The target is an OsmC family peroxiredoxin from the Terrabacteria group: MAVEVEVVWQGAMAFVGTGAASNFPVKMDASPDVGGSGQGARPMELLLIALGGCTGMDVVSILKKMRQELTDYQIKIRGERAPEHPRAYTHITVEHIIRGRNLNPELVEKAVRLSETKYCSVLATINKAARVEVLTTIIDEARVA

The starting design is a 68-residue minibinder: GKVDPDFTWEEYQRYGLTEDDVAEGREELEDYLRENGSEDFPMIENVDDLSNDEILELALQAHINRAH

The predicted pose of the binder on its target:
Amino acid sequence: MAVEVEVVWQGAMAFVGTGAASNFPVKMDASPDVGGSGQGARPMELLLIALGGCTGMDVVSILKKMRQELTDYQIKIRGERAPEHPRAYTHITVEHIIRGRNLNPELVEKAVRLSETKYCSVLATINKAARVEVLTTIIDEARVA
Amino acid sequence: GKVDPDFTWEEYQRYGLTEDDVAEGREELEDYLRENGSEDFPMIENVDDLSNDEILELALQAHINRAH
């Protein structure tokens, strides 16, 4: 099954991308330093955002199935880029910050690992070009009244 | 191929899953197969022959397929 998108120029540095399945627009623009409006995501940011969304959906799905109660979930992603053009990502660090009540840390770690090694299509795609390191931070709030 | 569950039925039960969760997973998997055909799950010959941990594994995979 193919995934299809359309990316349409909006003038200057602005572009709007739309996926055929979702029909939800994603606005892209450049910084003002190079003639953009600053009012849109940059392409290289979107690559990392897609990674976070993909692995995040895996982890939420697994943890919900396994009766883990999440109260907050952030994914922080940092990408190092080569200094010369085309300045591709060389190393990417993904940190899952998982907060919840009565979390089983072994299960949470397994859920992240299953996304990393089995389920995350975005990670599997970009891992061919950049080294991806995945970290998990667990914050258990069981004793908060 | 074979279904290769990431968790055994005993592990699922330790985490609080019951036969009701298996029944729900079976329905979810059957709905997926009805809506999408069987090409994502060629290893399934008959859903009725799947063990509890196989049902829960394939239902999770179907759920993730819809999310991605």
């Amino acid at each position: 099954m193919a995934v299809e998108v359309e990316v349409v120029w909006q003038g200057a540095m602005a572009f709007v991308g739309t996926g055929a399945a979702s029909n939800f627009p994603v606005k892209m623009d450049a910084s003002p330093d190079v003639g953009g409006s600053g009012q849109g995501a940059r392409p290289m940011e979107l690559l990392l955002i897609a990674l976070g969304g993909c692995t995040g959906m895996d982890v939420v799905s697994i943890l919900k199935k396994m009766r883990q109660e999440l109260t907050d979930y952030q994914i922080k992603i940092r990408g190092e880029r080569a200094p010369e053009h085309p300045r591709a990502y060389t190393h990417i660090t993904v940190e899952h910050i998982i907060r919840g009540r009565n979390l089983n840390p072994e299960l949470v770690e397994k859920a992240v690992r299953l996304s990393e090694t089995k389920y995350c299509s975005v990670l599997a795609t970009i891992n061919k070009a950049a080294r991806v390191e995945v970290l998990t931070t667990i914050i258990d709030e069981a004793r908060v009244a | 191929g074979k279904v290769d569950p990431d968790f055994t039925w005993e592990e699922y039960q330790r985490y609080g899953l019951t036969e009701d969760d298996v029944a729900e997973g079976r329905e979810e998997l059957e709905d997926y197969l009805r809506e999408n055909g069987s090409e994502d799950f060629p290893m399934i010959e008959n859903v009725d022959d799947l063990s509890n941990d196989e049902i829960l594994e394939l239902a999770l995979q179907a759920h993730i397929n819809r999310a991605h």

The site spans two largely helical stretches of the target, Cys54 to Arg67 and Leu107 to Ser121. Binder residues Phe7, Tyr12, Tyr15 and Leu17 gather around target Met66, while the binder's third helix lies against target Ser61, Ile62 and Tyr119. Binder Asp6 and Glu57 form salt bridges with target Lys118, Asp21 with Arg67, and Glu28 with Lys65.

All structures, and all gains or losses in binding, are computed rather than measured. Each design is built on and compared with the best so far, called the working design. Substitutions always refer to the binder.

The first design combines Y15L, D21Y and L60N, and predicted binding deteriorates sharply. No reliable pose emerges, so the new contacts are unknown. Losing the salt bridge to target Arg67, shrinking the residue against Met66 and Leu107, or placing a polar amide by Ile62 could each contribute.

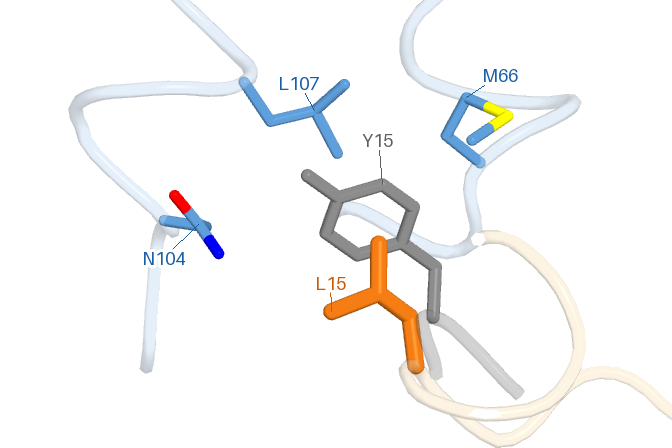
Y15L, overlaid on the earlier pose near target Met66, Asn104 and Leu107, with the old side chain gray, the new one orange and target residues blue. The close-ups each come from a single predicted structure, whose polar contacts are dashed; some don't hold up in repeat predictions, and the text doesn't count them.

In the computational screen, D6W, Y15M and E28Y together weaken binding greatly. The pose is again uncertain. Aromatic rings replace the carboxylates that paired with target Lys118 and Lys65, a plausible cost, though it cannot be separated from the change at position 15.

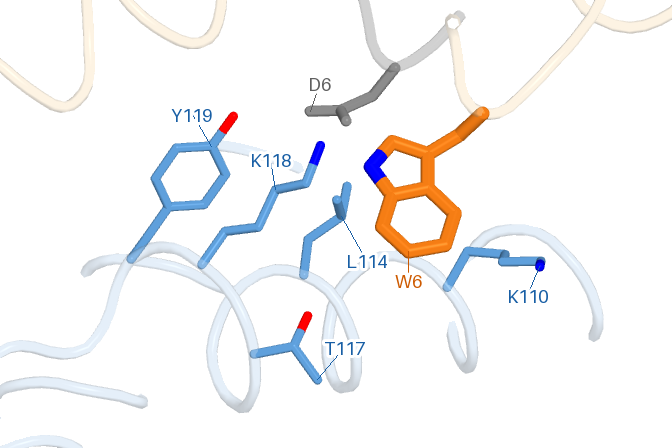
D6W beside target Lys110, Leu114, Thr117, Lys118 and Tyr119.

Against the target, D4L makes for a worse predicted binder. Asp4, in the binder's opening loop, only grazes target Lys118, and the variant has no dependable pose. Even a loosely placed negative charge may be useful near this lysine.

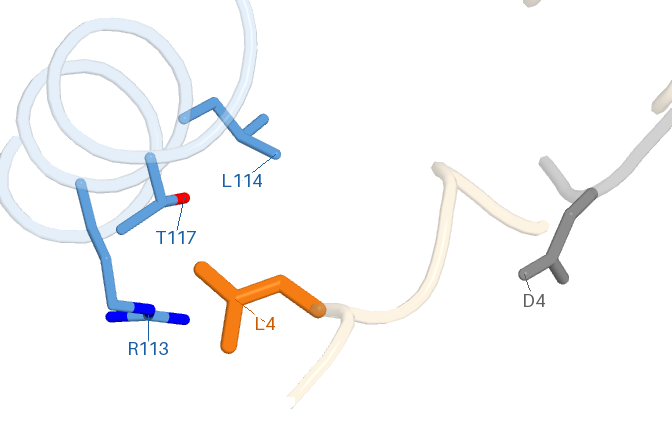
D4L, overlaid on the earlier pose near target Arg113, Leu114 and Thr117.

The binder bearing M43E and L60F is expected to hold the target less well than the working design. Its loop residue Met43 has no lasting target contact, whereas Leu60 rests on target Ser61 and Ile62. A phenyl ring may crowd that spot, but there is no trustworthy pose to check.

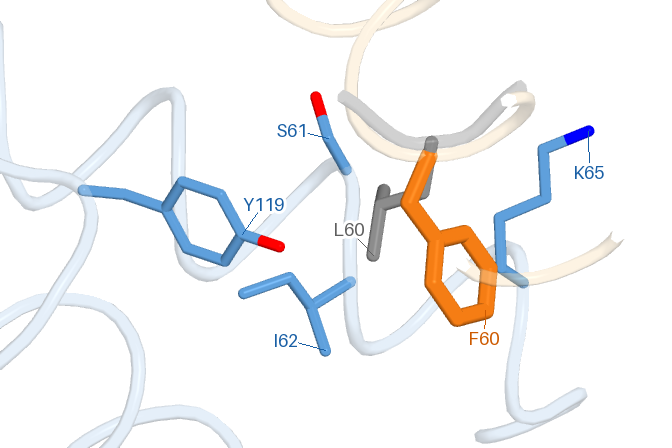
L60F beside target Ser61, Ile62, Lys65 and Tyr119.

In this model, D4W, L17W and D21I appear to leave the binder much worse at binding. They remove acids near target Lys118 and Arg67 and put a bulky indole where leucine touched Met66. With the pose unresolved, lost charge and added bulk both remain possible causes.

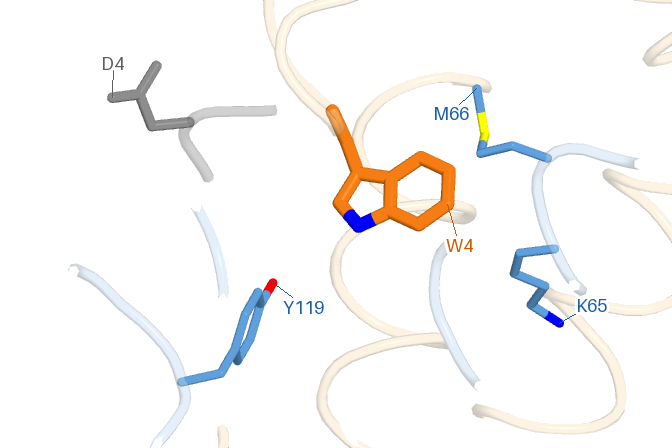
D4W, overlaid on the earlier pose, with target Lys65, Met66 and Tyr119.

With Y15L, E28K and L60M, predicted binding falls far below that of the working design. No convincing pose is found. Reversing the charge that paired with target Lys65 could turn attraction into repulsion, although the altered packing residues may matter too.

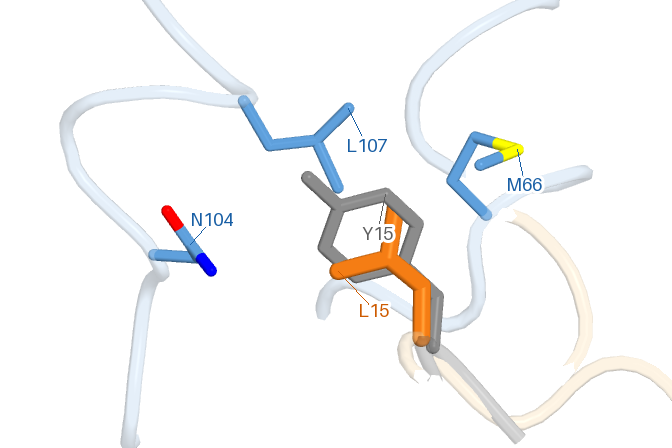
Y15L, overlaid on the earlier pose near target Met66, Asn104 and Leu107.

The substitution E57T is predicted to strengthen binding greatly. In the binder's third helix, Glu57 formed a salt bridge with target Lys118 and a hydrogen bond to Tyr119, and threonine only brushes them. Meanwhile, binder Asp4 gains a salt bridge and a backbone hydrogen bond with Lys118, and Asp6 settles against Tyr119. The shorter, neutral side chain probably lets the opening loop engage these residues, so giving up a salt bridge can pay. This becomes the working design.

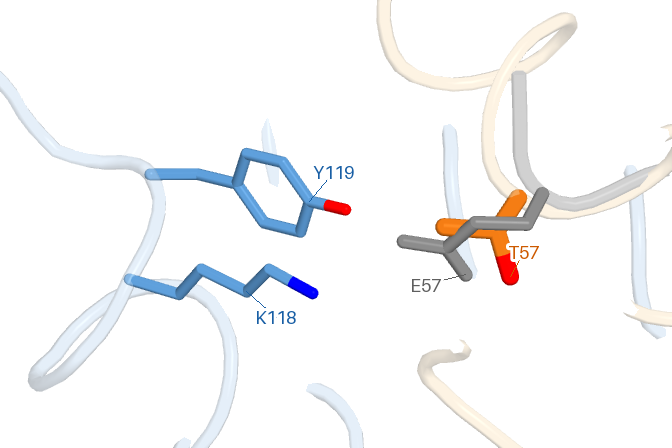
E57T beside target Lys118 and Tyr119.

Together, Y15A, L17N and L60V make for a better predicted binder. Ala15 still touches target Met66 but no longer reaches Leu107. Asn17 trades packing on Met66 for a hydrogen bond to the backbone of Lys65. Leu60 had been touching Ser61, Ile62, Lys65 and Tyr119, of which valine keeps only Lys65.

Elsewhere, binder Phe7 gains contact with target Ile62, Tyr12 with Lys65, and Ile64 with Asp58, while the salt bridges of Asp4 and Glu28 and the hydrogen bond from His63 to target Ser61 disappear. Smaller side chains may let their neighbors seat better, but no single substitution can take the credit. All three are carried forward.

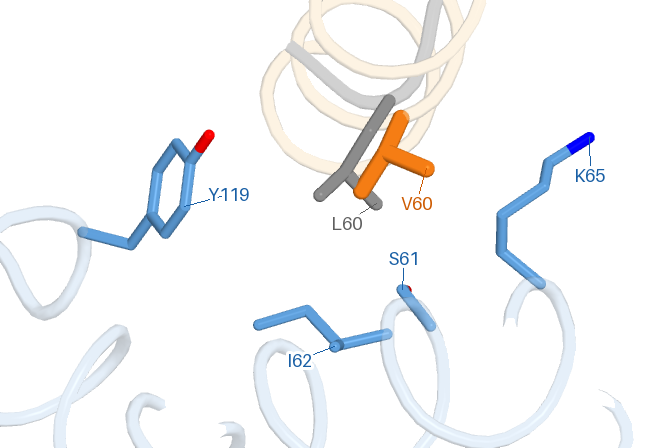
L60V beside target Ser61, Ile62, Lys65 and Tyr119.

The binder bearing D4E and N17D is predicted to attach far less well than the working design. Glu4 loses the backbone hydrogen bond to target Lys118. Asp17 gains a salt bridge with Arg67 but gives up the hydrogen bond to the Lys65 backbone. Nearby, binder Tyr12 shifts from Lys65 to Arg67, Ala15 leaves Met66, and Gly16 loses a backbone hydrogen bond to Arg67. The new charge pair apparently cannot offset these disturbances.

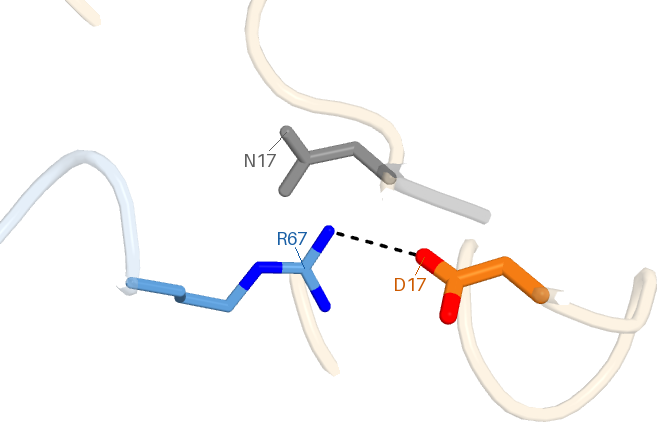
N17D beside target Arg67, with the old binder overlaid on the new pose.

In this model, V60L with A67W appears to worsen binding. Leu60 returns to target Ser61 and Ile62, and Trp67 lies against target Met57, which alanine scarcely reached. However, binder Tyr12 parts from Lys65, Ile64 parts from Asp58, and Gln61 loses its hydrogen bond to Tyr119. The added bulk seems to displace useful contacts.

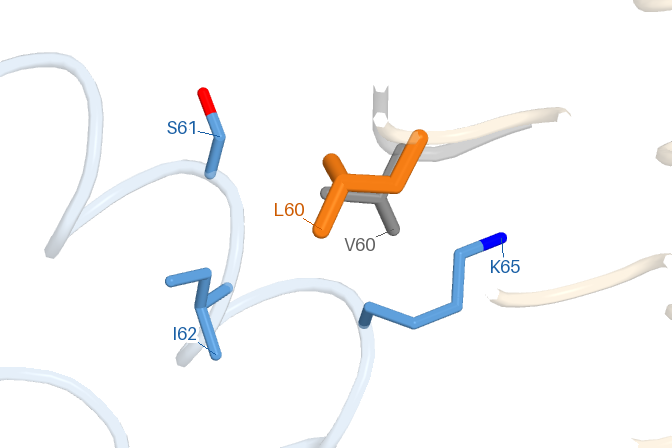
V60L beside target Ser61, Ile62 and Lys65.

With N17D, Q61E and H68Q, predicted binding deteriorates steeply. No reliable pose remains. The replaced residues all made hydrogen bonds, to the target's Lys65 backbone, Tyr119 and Asp58 respectively, and His68 also touched Cys54. Their separate contributions cannot be told apart.

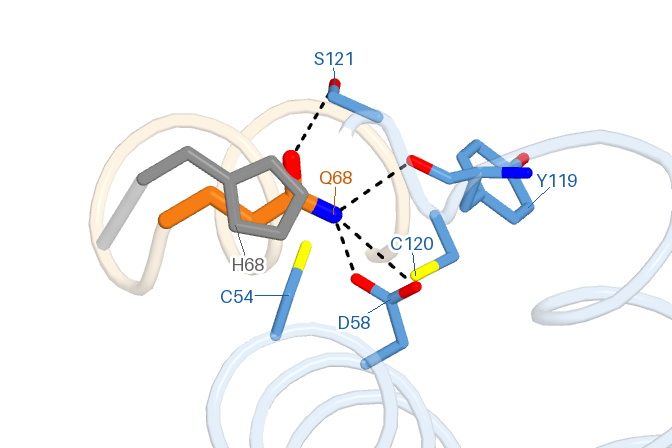
H68Q beside target Cys54, Asp58, Tyr119, Cys120 and Ser121.

In the screen, L56M is predicted to leave binding about unchanged. Methionine reaches from the third helix to lie against target Lys65, which leucine hardly touched, and binder Asp4 regains its salt bridge with Lys118. These extra contacts bring no clear benefit, and the substitution is not kept.

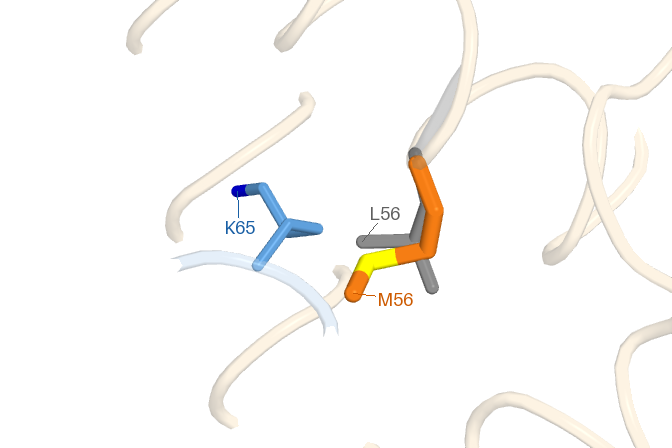
L56M beside target Lys65.

Against the target, Q61K makes for an essentially unchanged binder in the prediction. Lysine keeps glutamine's packing on target Tyr119 but loses the hydrogen bond, which suggests that this bond is dispensable. The working design stays as it is.

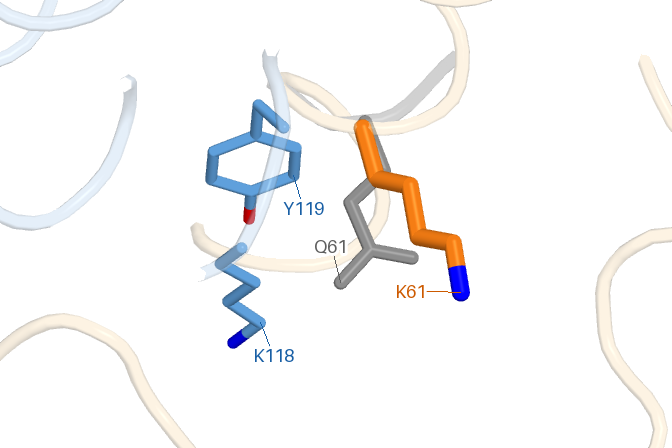
Q61K beside target Lys118 and Tyr119.

The binder bearing Y12M and Q61Y is expected to bind much more weakly than the working design. Met12, in the first helix, keeps contact with target Met66 but not Lys65. Tyr61 rests on target Tyr119 without a hydrogen bond, and binder Ile64 leaves target Ser61, although Glu28 pairs with Lys65 again. Since Q61K tolerated losing that hydrogen bond, the missing ring at 12 or the added ring at 61 is the likelier cause.

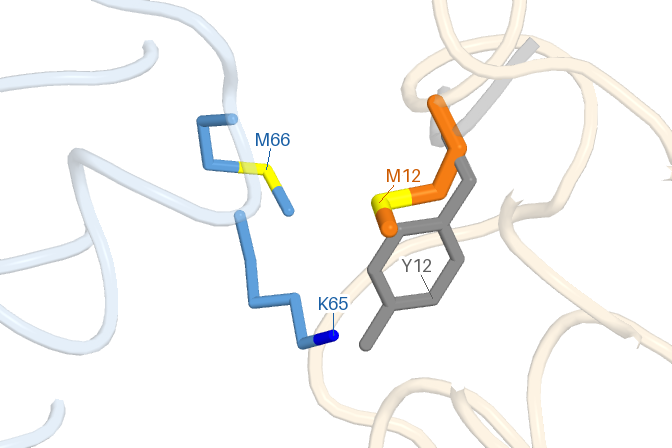
Y12M beside target Lys65 and Met66.

In this model, F7V, V60L and H68V appear to leave the binder far worse at binding. Phe7 spanned target Ile62, Met66, Leu107, Lys110 and Leu114, whereas valine reaches only Met66 and Lys110. Val68 touches Met57 in place of Cys54 and Asp58. Leu60 broadens its own contacts, but binder Tyr12 and Ile64 again lose packing. Uncovering the hydrophobic patch beneath Phe7 is probably part of the cost.

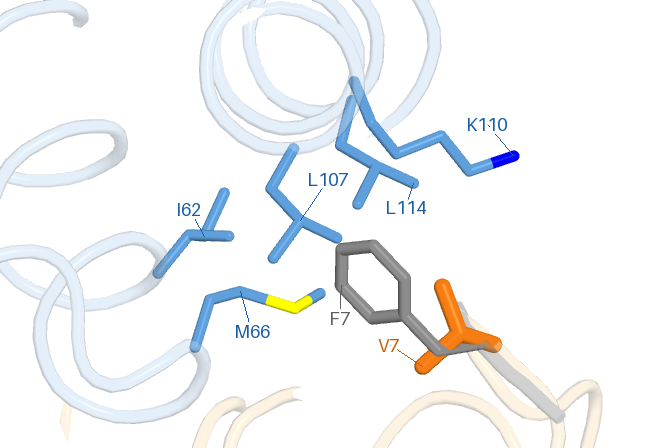
F7V beside target Ile62, Met66, Leu107, Lys110 and Leu114.

With M43E and Q61K, predicted binding improves over the working design. Lys61 again lies on target Tyr119, and position 43 has no persistent target contact before or after. Because Q61K alone was neutral, the gain seems to need M43E, by itself or in combination, but the contacts do not explain it. Both substitutions are carried forward.

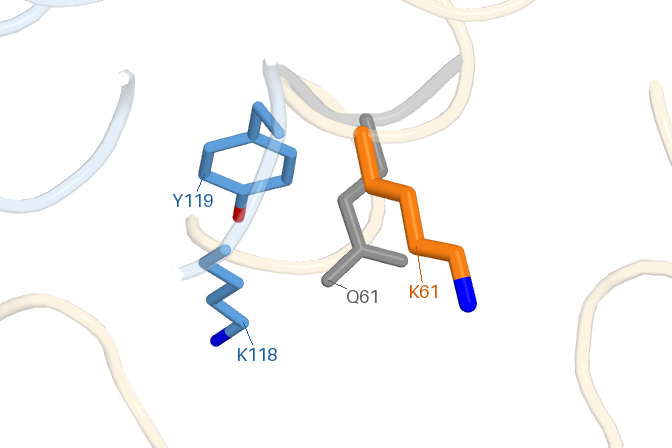
Q61K beside target Lys118 and Tyr119.

The substitution N17F is predicted to weaken binding severely. The ring spreads over target Lys65, Met66 and Arg67, but the hydrogen bond to the Lys65 backbone is gone. Binder Tyr12 loses Lys65 and Ala15 loses Met66, despite new contacts from Glu28 and His63. This loop position seems to need a compact, neutral hydrogen-bonding group more than a large surface.

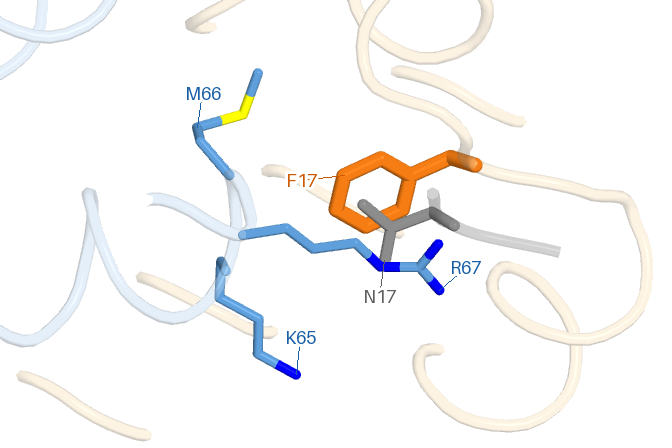
N17F beside target Lys65, Met66 and Arg67.

The best design overall carries Y15A, L17N, M43E, E57T, L60V and Q61K. It has a confidently modelled interface and is predicted to bind far better than the start.

Its sequence is: GKVDPDFTWEEYQRAGNTEDDVAEGREELEDYLRENGSEDFPEIENVDDLSNDEILTLAVKAHINRAH

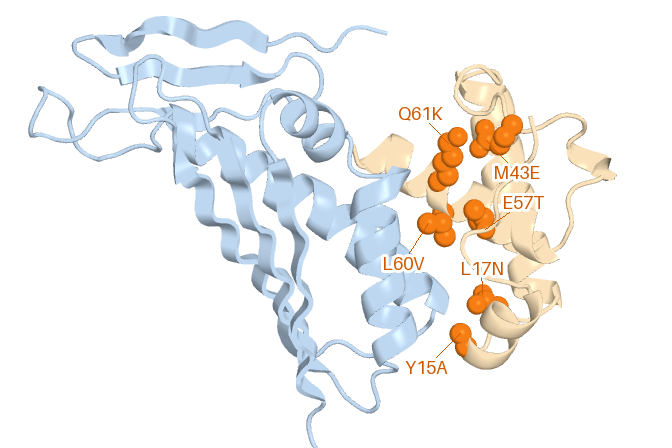
The final complex, with the target pale blue, the binder pale orange and side chains that differ from the start as orange spheres.

For this target, the predictions favor a binder with an aromatic Phe7 over the hydrophobic patch of Ile62, Met66, Leu107 and Leu114, and Tyr12 against Lys65 and Met66. They favor acids near the target's basic residues: Asp4 and Asp6 by Lys118, Glu11 by Lys110, and Asp21 by Arg67. Toward the binder's other end, Lys61 and Ile64 cover target Tyr119, and His68 hydrogen-bonds to Asp58.

Between these anchors, the predictions favor modest side chains. The clearest cases are threonine at 57 and asparagine at 17, each tested by a lone substitution, while Ala15 and Val60 are supported only in combination. The changes to avoid are a long acid at 57, an aromatic ring or acid at 17, leucine at 4, and probably added bulk at 60. A new contact appears worthwhile only when it leaves the neighboring ones in place.